# Reading an arginine-rich face: a nanobody against a bacterial killer protein

What should a binder offer a glutamate that has arginines for close neighbors? That acidic residue is the most distinctive feature of the site studied here, on the bacterial plasmid maintenance system killer protein. Around it, helices present arginines and a patch of small alanines, and a strand near the start of the chain offers an exposed edge.

Target sequence: MELHFKSRKLEKSCSVERESVRMWGAERSRVVRRRLAELAAAESLAVISCLPPARLHPLSGDRDGQFAVDVQHPFRLVFEPYQDEIPCLADGGVDKAKITAIRILGVEDYHGR

The binder is a nanobody, a single antibody domain that makes contact mainly through three loops, CDR1, CDR2 and CDR3. Residues are numbered sequentially along each chain.

Starting nanobody: QVQLQESGGGLVQAGGSLRLSCAASGRTDSTLIIGWFRQAPGTEREFVAAIDWSDGDTYYADSVKGRFTISIDKAKNTVYLQMNSLKPEDTAVYYCAAILILSDRVWKIYWGQGTQVTVSS

Folding the sequences together gives this model.
Amino acid sequence: MELHFKSRKLEKSCSVERESVRMWGAERSRVVRRRLAELAAAESLAVISCLPPARLHPLSGDRDGQFAVDVQHPFRLVFEPYQDEIPCLADGGVDKAKITAIRILGVEDYHGR
Amino acid sequence: QVQLQESGGGLVQAGGSLRLSCAASGRTDSTLIIGWFRQAPGTEREFVAAIDWSDGDTYYADSVKGRFTISIDKAKNTVYLQMNSLKPEDTAVYYCAAILILSDRVWKIYWGQGTQVTVSS
Repeated sequence: MELHFKSRKLEKSCSVERESVRMWGAERSRVVRRRLAELAAAESLAVISCLPPARLHPLSGDRDGQFAVDVQHPFRLVFEPYQDEIPCLADGGVDKAKITAIRILGVEDYHGR
Repeated sequence: QVQLQESGGGLVQAGGSLRLSCAASGRTDSTLIIGWFRQAPGTEREFVAAIDWSDGDTYYADSVKGRFTISIDKAKNTVYLQMNSLKPEDTAVYYCAAILILSDRVWKIYWGQGTQVTVSS
């Protein structure tokens, strides 16, 4: 998939090793980099559902339409579909097989950070 | 915008070794990460190994750690995958892949054509 980033600062935190280690520490940064590579390599978001370590899951409530993958407990990489049309299934859920571009929103922890 | 050409695939017996090469040309100055994925029939492409273009940091799938070594020769714009202690489950098409940083905070992956690796028991 094509990966977009919310900001230049976020992209640098992902692409520049010194910035990644400063933000997340050495171990989490390697997992973040690996998750981003897996996302980039996937033809669609549906492929990430076949990747058990990532634990792809939708977010809910005021985060509806966003997704997360695990990067090291309690942290996750959060992103959203980033294309002109976002097809939905009959049940209203996003058709992940039709998502080929995403926007990375950040790395956050599950417990209010 | 980047062209990737793999070589070095073939047939090998279990316990044997192969060295894959990936020659990169074009916009190699925008390369963030370059490495290898593999795909067996009826499966999704899976990550094998990657190397950061700038600092040489390496990443490996758990299934290949200690057996495979990725390296880079920046002067030749070539990435190597040394595969030792090969197993029948390593049988796949191996794809070179490069992630480029495009303008405006966009990452895009580019693929080679793939090279077949077959490990017989």

Every structure and every outcome below is computed from modeled complexes of target and binder; none is measured.

The glutamate is target Glu17, and its neighbors include Arg30, Arg33 and Arg34. In the starting model, CDR2 faces this charged group. CDR3 runs along the strand at target Leu3 and Phe5, with binder Trp107 at its center, and also reaches target Ala40 and Ala41. Each variant is compared with the reference, the best design so far.

## Leu32Val

Binder Leu32 sits in CDR1. What happens when valine, a slightly smaller hydrophobic residue, takes its place?

Result: the swap is expected to help, and the variant becomes the reference. Leucine lies against target Ser15, and valine does the same. Elsewhere, binder Phe47, Asp52 and Asp57 gain contact with target Arg34, Arg33 and Arg30 respectively, while the backbone of binder Thr58 loses a hydrogen bond to Arg30. The smaller side chain may simply let the neighboring residues settle closer.

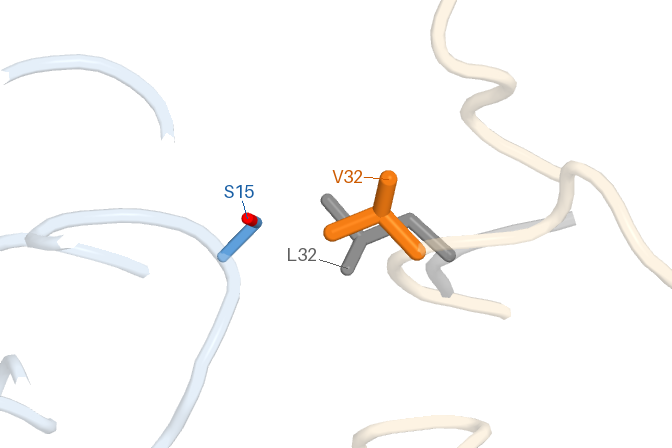
Leu32Val in close-up, with the old side chain in gray, the new one in orange and target Ser15 in blue. Here and below, any dashes link polar atoms that lie close in one sampled model; the text counts only contacts that most of the models share.

## Asp55Gly, Asp57Glu and Arg105Gly

Three swaps now arrive together. In CDR2, Asp55 becomes glycine and Asp57 becomes glutamate; in CDR3, Arg105 becomes glycine. What is their combined effect?

Result: together they are expected to help, and the reference moves to this variant. Asp55 contacts target Glu17 despite their matching charges; Gly55 keeps only a backbone hydrogen bond to it. Glu57 holds the salt bridge to target Arg30 but not the one to Arg33. Arg105 gives up its backbone pairing with target Phe5 and its place beside Ser7 and Arg8, leaving glycine in light contact with Leu3, Phe5 and Glu11. Relief of like charges near Glu17 and Arg8 is a plausible reason, but the trial cannot divide the credit.

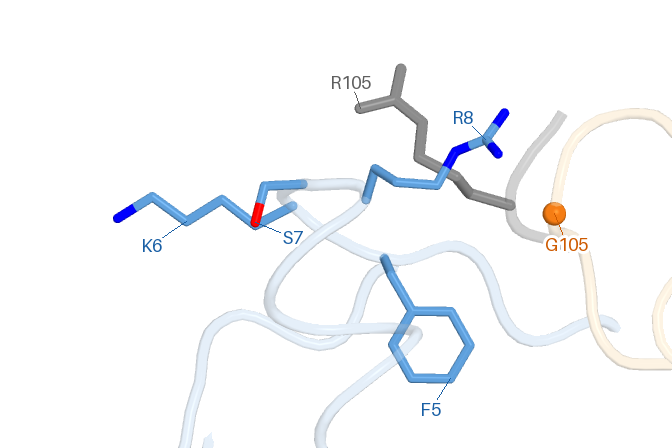
Arg105Gly in close-up, with target Phe5, Lys6, Ser7 and Arg8.

## Val106Arg

Val106 is a CDR3 residue beside the target's first strand. What does a long, positively charged arginine do there?

Result: this swap is expected to hurt badly, so the reference stays. Valine rests against target Glu2 and His4. Arginine instead forms a salt bridge with target Glu43, and the whole binder is modeled in a different position. The new charge pair apparently does not make up for the lost hydrophobic contact, although the shifted pose limits any residue-by-residue comparison.

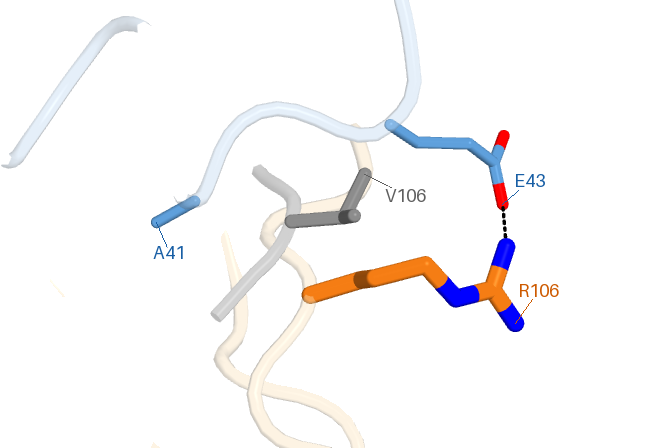
Val106Arg in close-up, with the old binder laid onto the new pose and target Ala41 and Glu43 shown.

## Gly56Val

Gly56 lies in CDR2 and has no side chain. What follows when it gains the branched side chain of valine?

Result: a large loss is predicted, and the reference is unchanged. Glycine makes only slight contact with target Glu17; valine makes no lasting contact with the target, and the binder again adopts a different pose. The added bulk may not suit this part of the loop, but the contacts alone do not establish why.

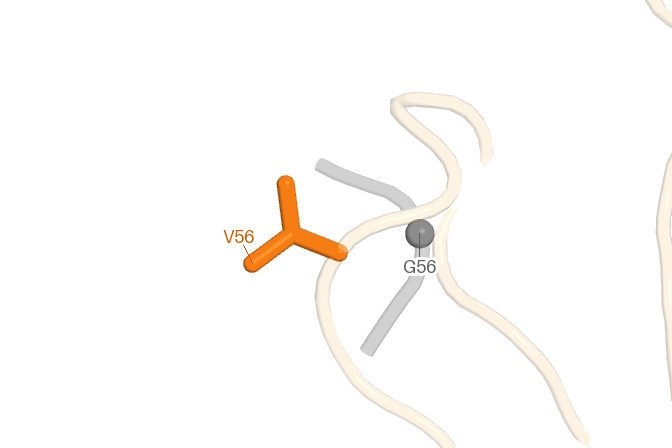
Gly56Val in close-up, with the old binder laid onto the new pose and no target residue near enough to be drawn.

## Gly105Leu

The glycine now at CDR3 position 105 can be replaced by leucine, which is larger and hydrophobic. Does the prediction move?

Result: the swap is expected neither to help nor to hurt, and the reference is kept. Glycine brushes target Leu3, Phe5 and Glu11. Leucine restores the backbone pairing with Phe5 and lies against Arg8 and Glu11. These extra contacts bring no predicted gain, perhaps because a hydrophobic side chain has little to offer two charged neighbors.

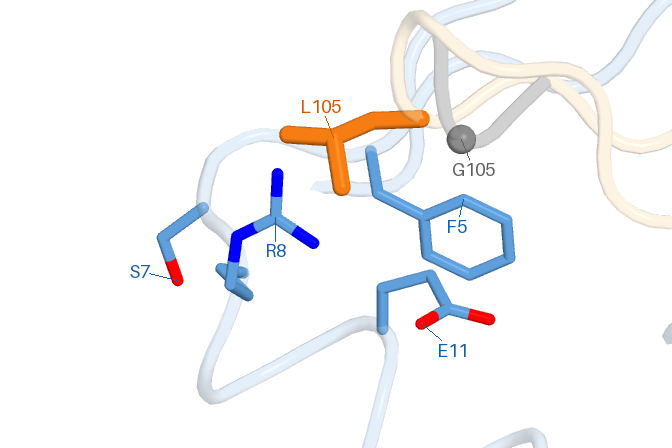
Gly105Leu in close-up, with target Phe5, Ser7, Arg8 and Glu11.

## Val32Glu, Tyr59Ser and Gly105Ser

This variant touches all three loops: Val32 becomes glutamate in CDR1, Tyr59 becomes serine in CDR2, and Gly105 becomes serine in CDR3. How does the set fare?

Result: the combination is expected to hurt severely, and the reference holds. Before the swaps, Val32 meets target Ser15, Tyr59 lies along Arg30 and Arg33 with a hydrogen bond to Arg33, and Gly105 grazes the strand. Afterwards the model cannot place the binder reliably, so there are no new contacts to interpret. Losing the large aromatic Tyr59 may matter, but nothing here separates the three swaps.

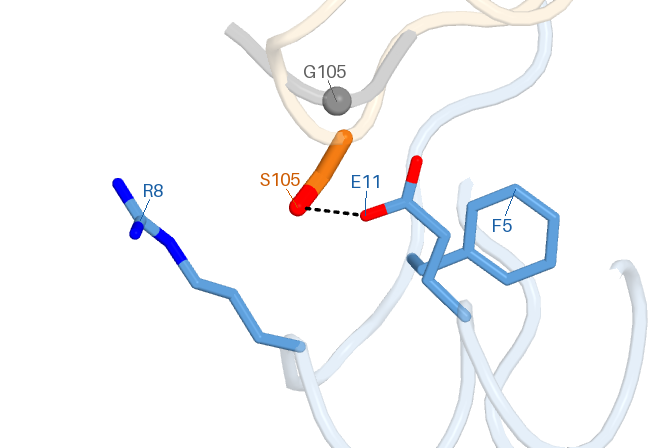
Gly105Ser in close-up, with target Phe5, Arg8 and Glu11.

## Ile33Leu

Ile33 sits in CDR1, next to the position already changed to valine. Leucine has the same number of carbons but a different branching. What does that subtle change do?

Result: it is expected to help, and this variant is the new reference. Isoleucine lies against target Arg33, whereas leucine only lightly meets Arg33 and Ala37. Nearby, binder Trp107 exchanges a hydrogen bond to target Glu11 for one to Ser15, and Glu57 loses its packing against Arg30. The contacts do not clearly explain the gain; a better fit of leucine's shape is one possibility.

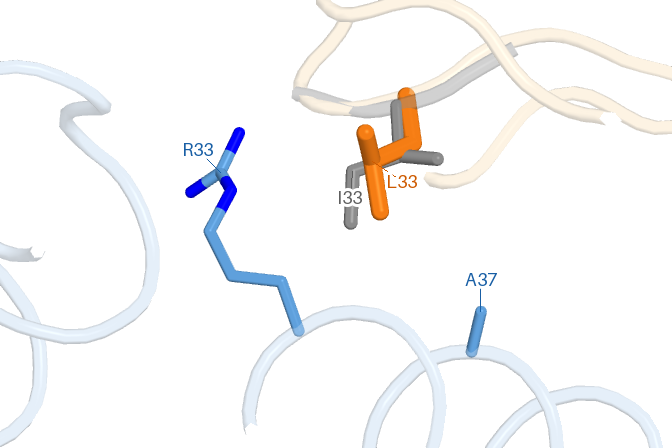
Ile33Leu in close-up, with target Arg33 and Ala37.

## Leu33Lys

The same CDR1 position can carry a positive charge instead. What does lysine do in place of Leu33?

Result: the model expects serious harm, so the reference remains. Lysine still rests on target Ala37 but no longer touches Arg33. Binder Phe47 loses Arg34, Asp52 loses its packing against Glu17, and the backbone of Glu57 loses its hydrogen bond to Glu17. Trp107 bonds to Glu11 again. A positive charge beside the target's arginines is likely to be unfavorable.

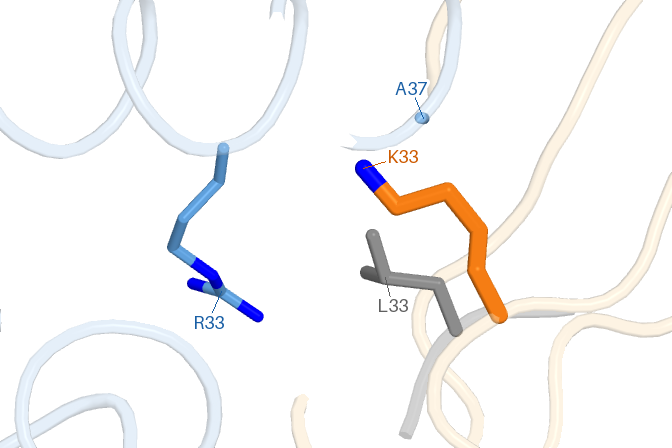
Leu33Lys in close-up, with target Arg33 and Ala37.

## Leu33Pro, Glu57Gly and Val106Tyr

Here Leu33 in CDR1 becomes proline, Glu57 in CDR2 becomes glycine, and Val106 in CDR3 becomes tyrosine. What do they do as a group?

Result: as a group they are expected to hurt greatly, and the reference is not replaced. Pro33 has no steady contact with the target. Gly57 keeps the backbone hydrogen bond to target Glu17 but loses the salt bridge to Arg30. Tyr106 still covers Glu2 and His4, as valine does, while Trp107 turns from Ser15 to Glu11. The missing charge pair with Arg30 may contribute, but the blame cannot be assigned.

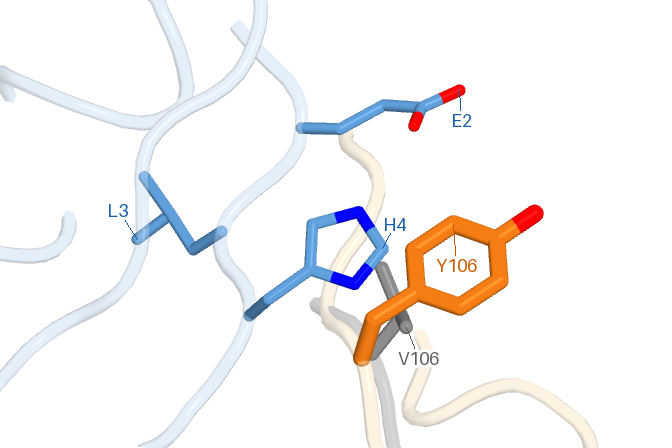
Val106Tyr in close-up, with target Glu2, Leu3 and His4.

## Val106Asn

Now Val106 changes alone, to asparagine, which is similar in size but polar. Which way does the prediction go?

Result: the swap is expected to hurt, and the reference stands. Asparagine keeps contact with target His4 but loses Glu2, and Trp107 again trades its hydrogen bond to Ser15 for one to Glu11. The likely reason is that a polar side chain gives up hydrophobic contact here.

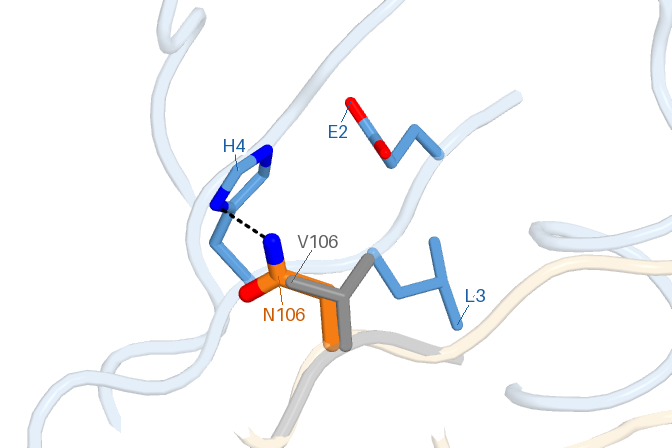
Val106Asn in close-up, with target Glu2, Leu3 and His4.

## Asp52Phe

Asp52 is an acidic CDR2 residue near both target Glu17 and target Arg33. What if a large, uncharged phenylalanine replaces it?

Result: harm is expected, so the reference does not change. Aspartate has a like charge near Glu17 but also a salt bridge with Arg33; phenylalanine only lies against Arg33. Binder Ser54 picks up contacts with Val16, Glu17 and Arg33, yet Val32 loses Ser15, Phe47 loses Arg34, and the backbone of Glu57 loses its bond to Glu17. The lost charge pair with Arg33 probably outweighs the relief near Glu17.

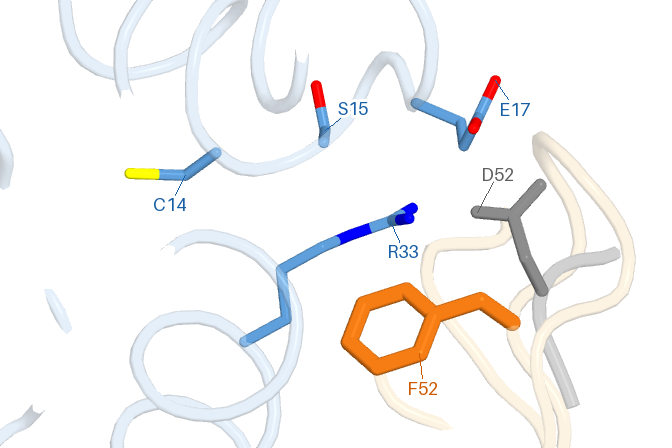
Asp52Phe in close-up, with target Cys14, Ser15, Glu17 and Arg33.

## Val106Ala

Alanine keeps position 106 hydrophobic but trims it down. What does the smaller side chain do?

Result: this variant too is expected to hurt, leaving the reference in place. Alanine still meets target His4 but no longer reaches Glu2, and Trp107 shifts its hydrogen bond from Ser15 to Glu11. Lost size is the simplest explanation, since alanine has less surface to offer.

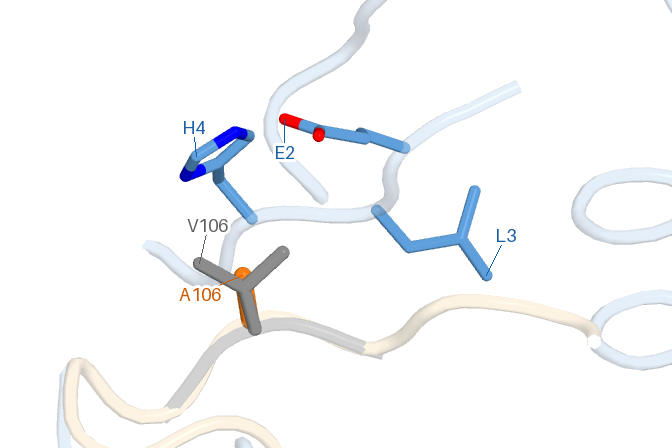
Val106Ala in close-up, with target Glu2, Leu3 and His4.

## Ile109Lys

Ile109, near the end of CDR3, faces the target's alanine patch. What happens when lysine takes over?

Result: the swap is expected to do great damage, and the reference is retained. Isoleucine nestles against target Ala40 and Ala41. Lysine keeps Ala41, adds a side-chain hydrogen bond to that residue's backbone, and forms a salt bridge with Glu43. Meanwhile binder Ile99 loses Ala37. A charged side chain probably suits this hydrophobic patch poorly, even with an acidic partner nearby.

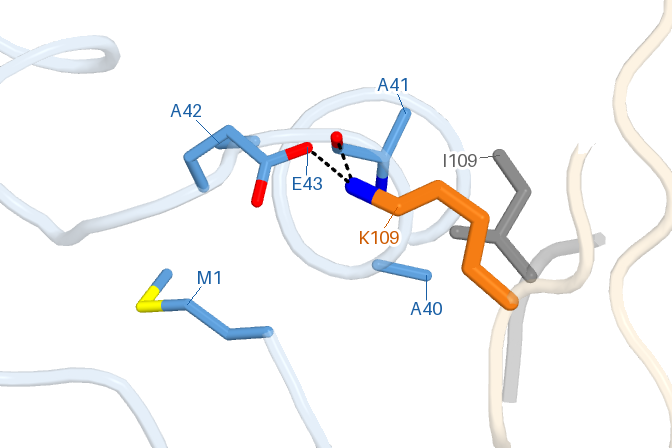
Ile109Lys in close-up, with target Met1, Ala40, Ala41, Ala42 and Glu43.

## Val32Leu, Glu57Asp and Val106Ser

Val32 returns to leucine in CDR1, Glu57 shortens to aspartate in CDR2, and Val106 becomes serine in CDR3. What does the trio do?

Result: the trio is expected to hurt strongly, and the reference survives. Leu32 still rests on target Ser15. Asp57 keeps its salt bridge with Arg30 but loses its packing and backbone hydrogen bond with Glu17. Ser106 touches His4 but not Glu2. Serine's small, polar side chain may be part of the problem, though the swaps cannot be separated.

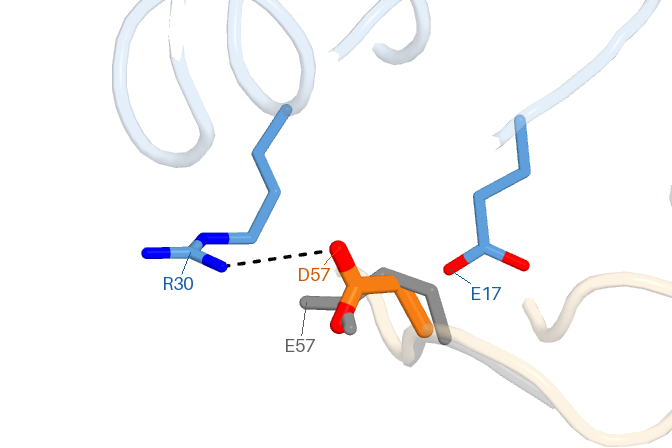
Glu57Asp in close-up, with target Glu17 and Arg30.

## Gly55Asn

Gly55 in CDR2 lies close to target Glu17. What does asparagine, polar but uncharged, change?

Result: no real difference is expected, and the reference is kept. Asparagine gains a hydrogen bond to Glu17, and the backbone of Thr58 gains one to Arg30. However, Asp52 moves away from Glu17, and the backbone of Glu57 loses its bond there. These gains and losses may roughly cancel.

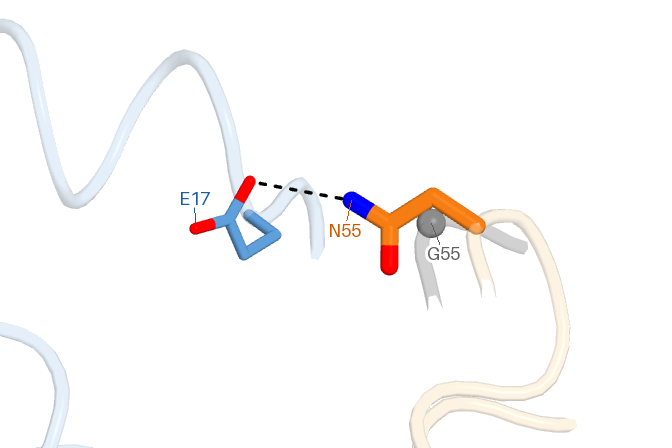
Gly55Asn in close-up, with target Glu17.

## Gly105Ile

Position 105 can also take isoleucine, which branches closer to the backbone than leucine. How does it compare with glycine?

Result: it is expected to hurt, so the reference remains as it was. Isoleucine regains the backbone pairing with target Phe5 and lies against Phe5 and Arg8, while Trp107 switches from Ser15 to Glu11. The contacts do not fully explain the loss; isoleucine's branching may fit less well.

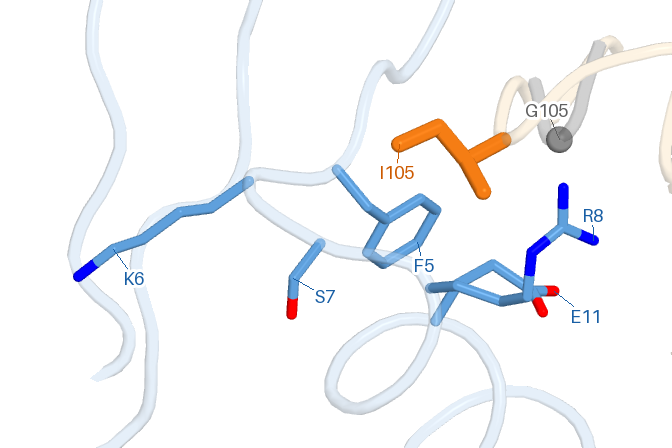
Gly105Ile in close-up, with target Phe5, Lys6, Ser7, Arg8 and Glu11.

## The best design

The overall best is the reference reached with Ile33Leu. It carries Leu32Val, Ile33Leu, Asp55Gly, Asp57Glu and Arg105Gly, and is predicted to be far better than the start.

Final nanobody: QVQLQESGGGLVQAGGSLRLSCAASGRTDSTVLIGWFRQAPGTEREFVAAIDWSGGETYYADSVKGRFTISIDKAKNTVYLQMNSLKPEDTAVYYCAAILILSDGVWKIYWGQGTQVTVSS

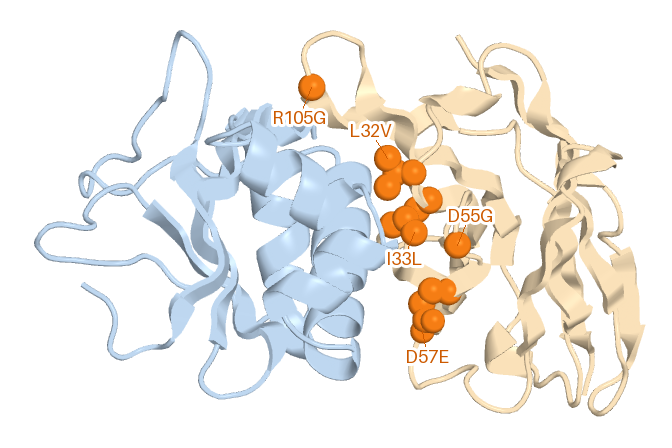
The whole final complex, with the target in pale blue, the binder in pale orange and the side chains that differ from the start as orange spheres.

## What this target wants from a binder

The predictions favor matching each loop to its own patch. Beside target Arg30 and Arg33, CDR2 wants acidic side chains: Asp52 pairs with Arg33, and Glu57 with Arg30. The case for Asp52 comes from a single swap; that for Glu57 rests on combined ones. Tyr59 also contacts both arginines, but its value is untested alone. Close to Glu17, position 55 does well with glycine or asparagine, and Gly56 is best left alone.

In CDR1, valine at 32 and leucine at 33 are favored, while lysine at 33 should be avoided. In CDR3, position 106 wants a hydrophobic side chain of valine's size against target Glu2 and His4; arginine, asparagine and alanine all fare worse. Position 109 needs a hydrophobic residue on the alanine patch, not lysine. Position 105 accepts glycine or leucine but not isoleucine. Trp107 spans the strand and the helix in the final model, so keeping it is sensible, though no variant tests it.

The broader lesson is that a new contact is not automatically a gain: two new salt bridges with target Glu43 come with large predicted losses.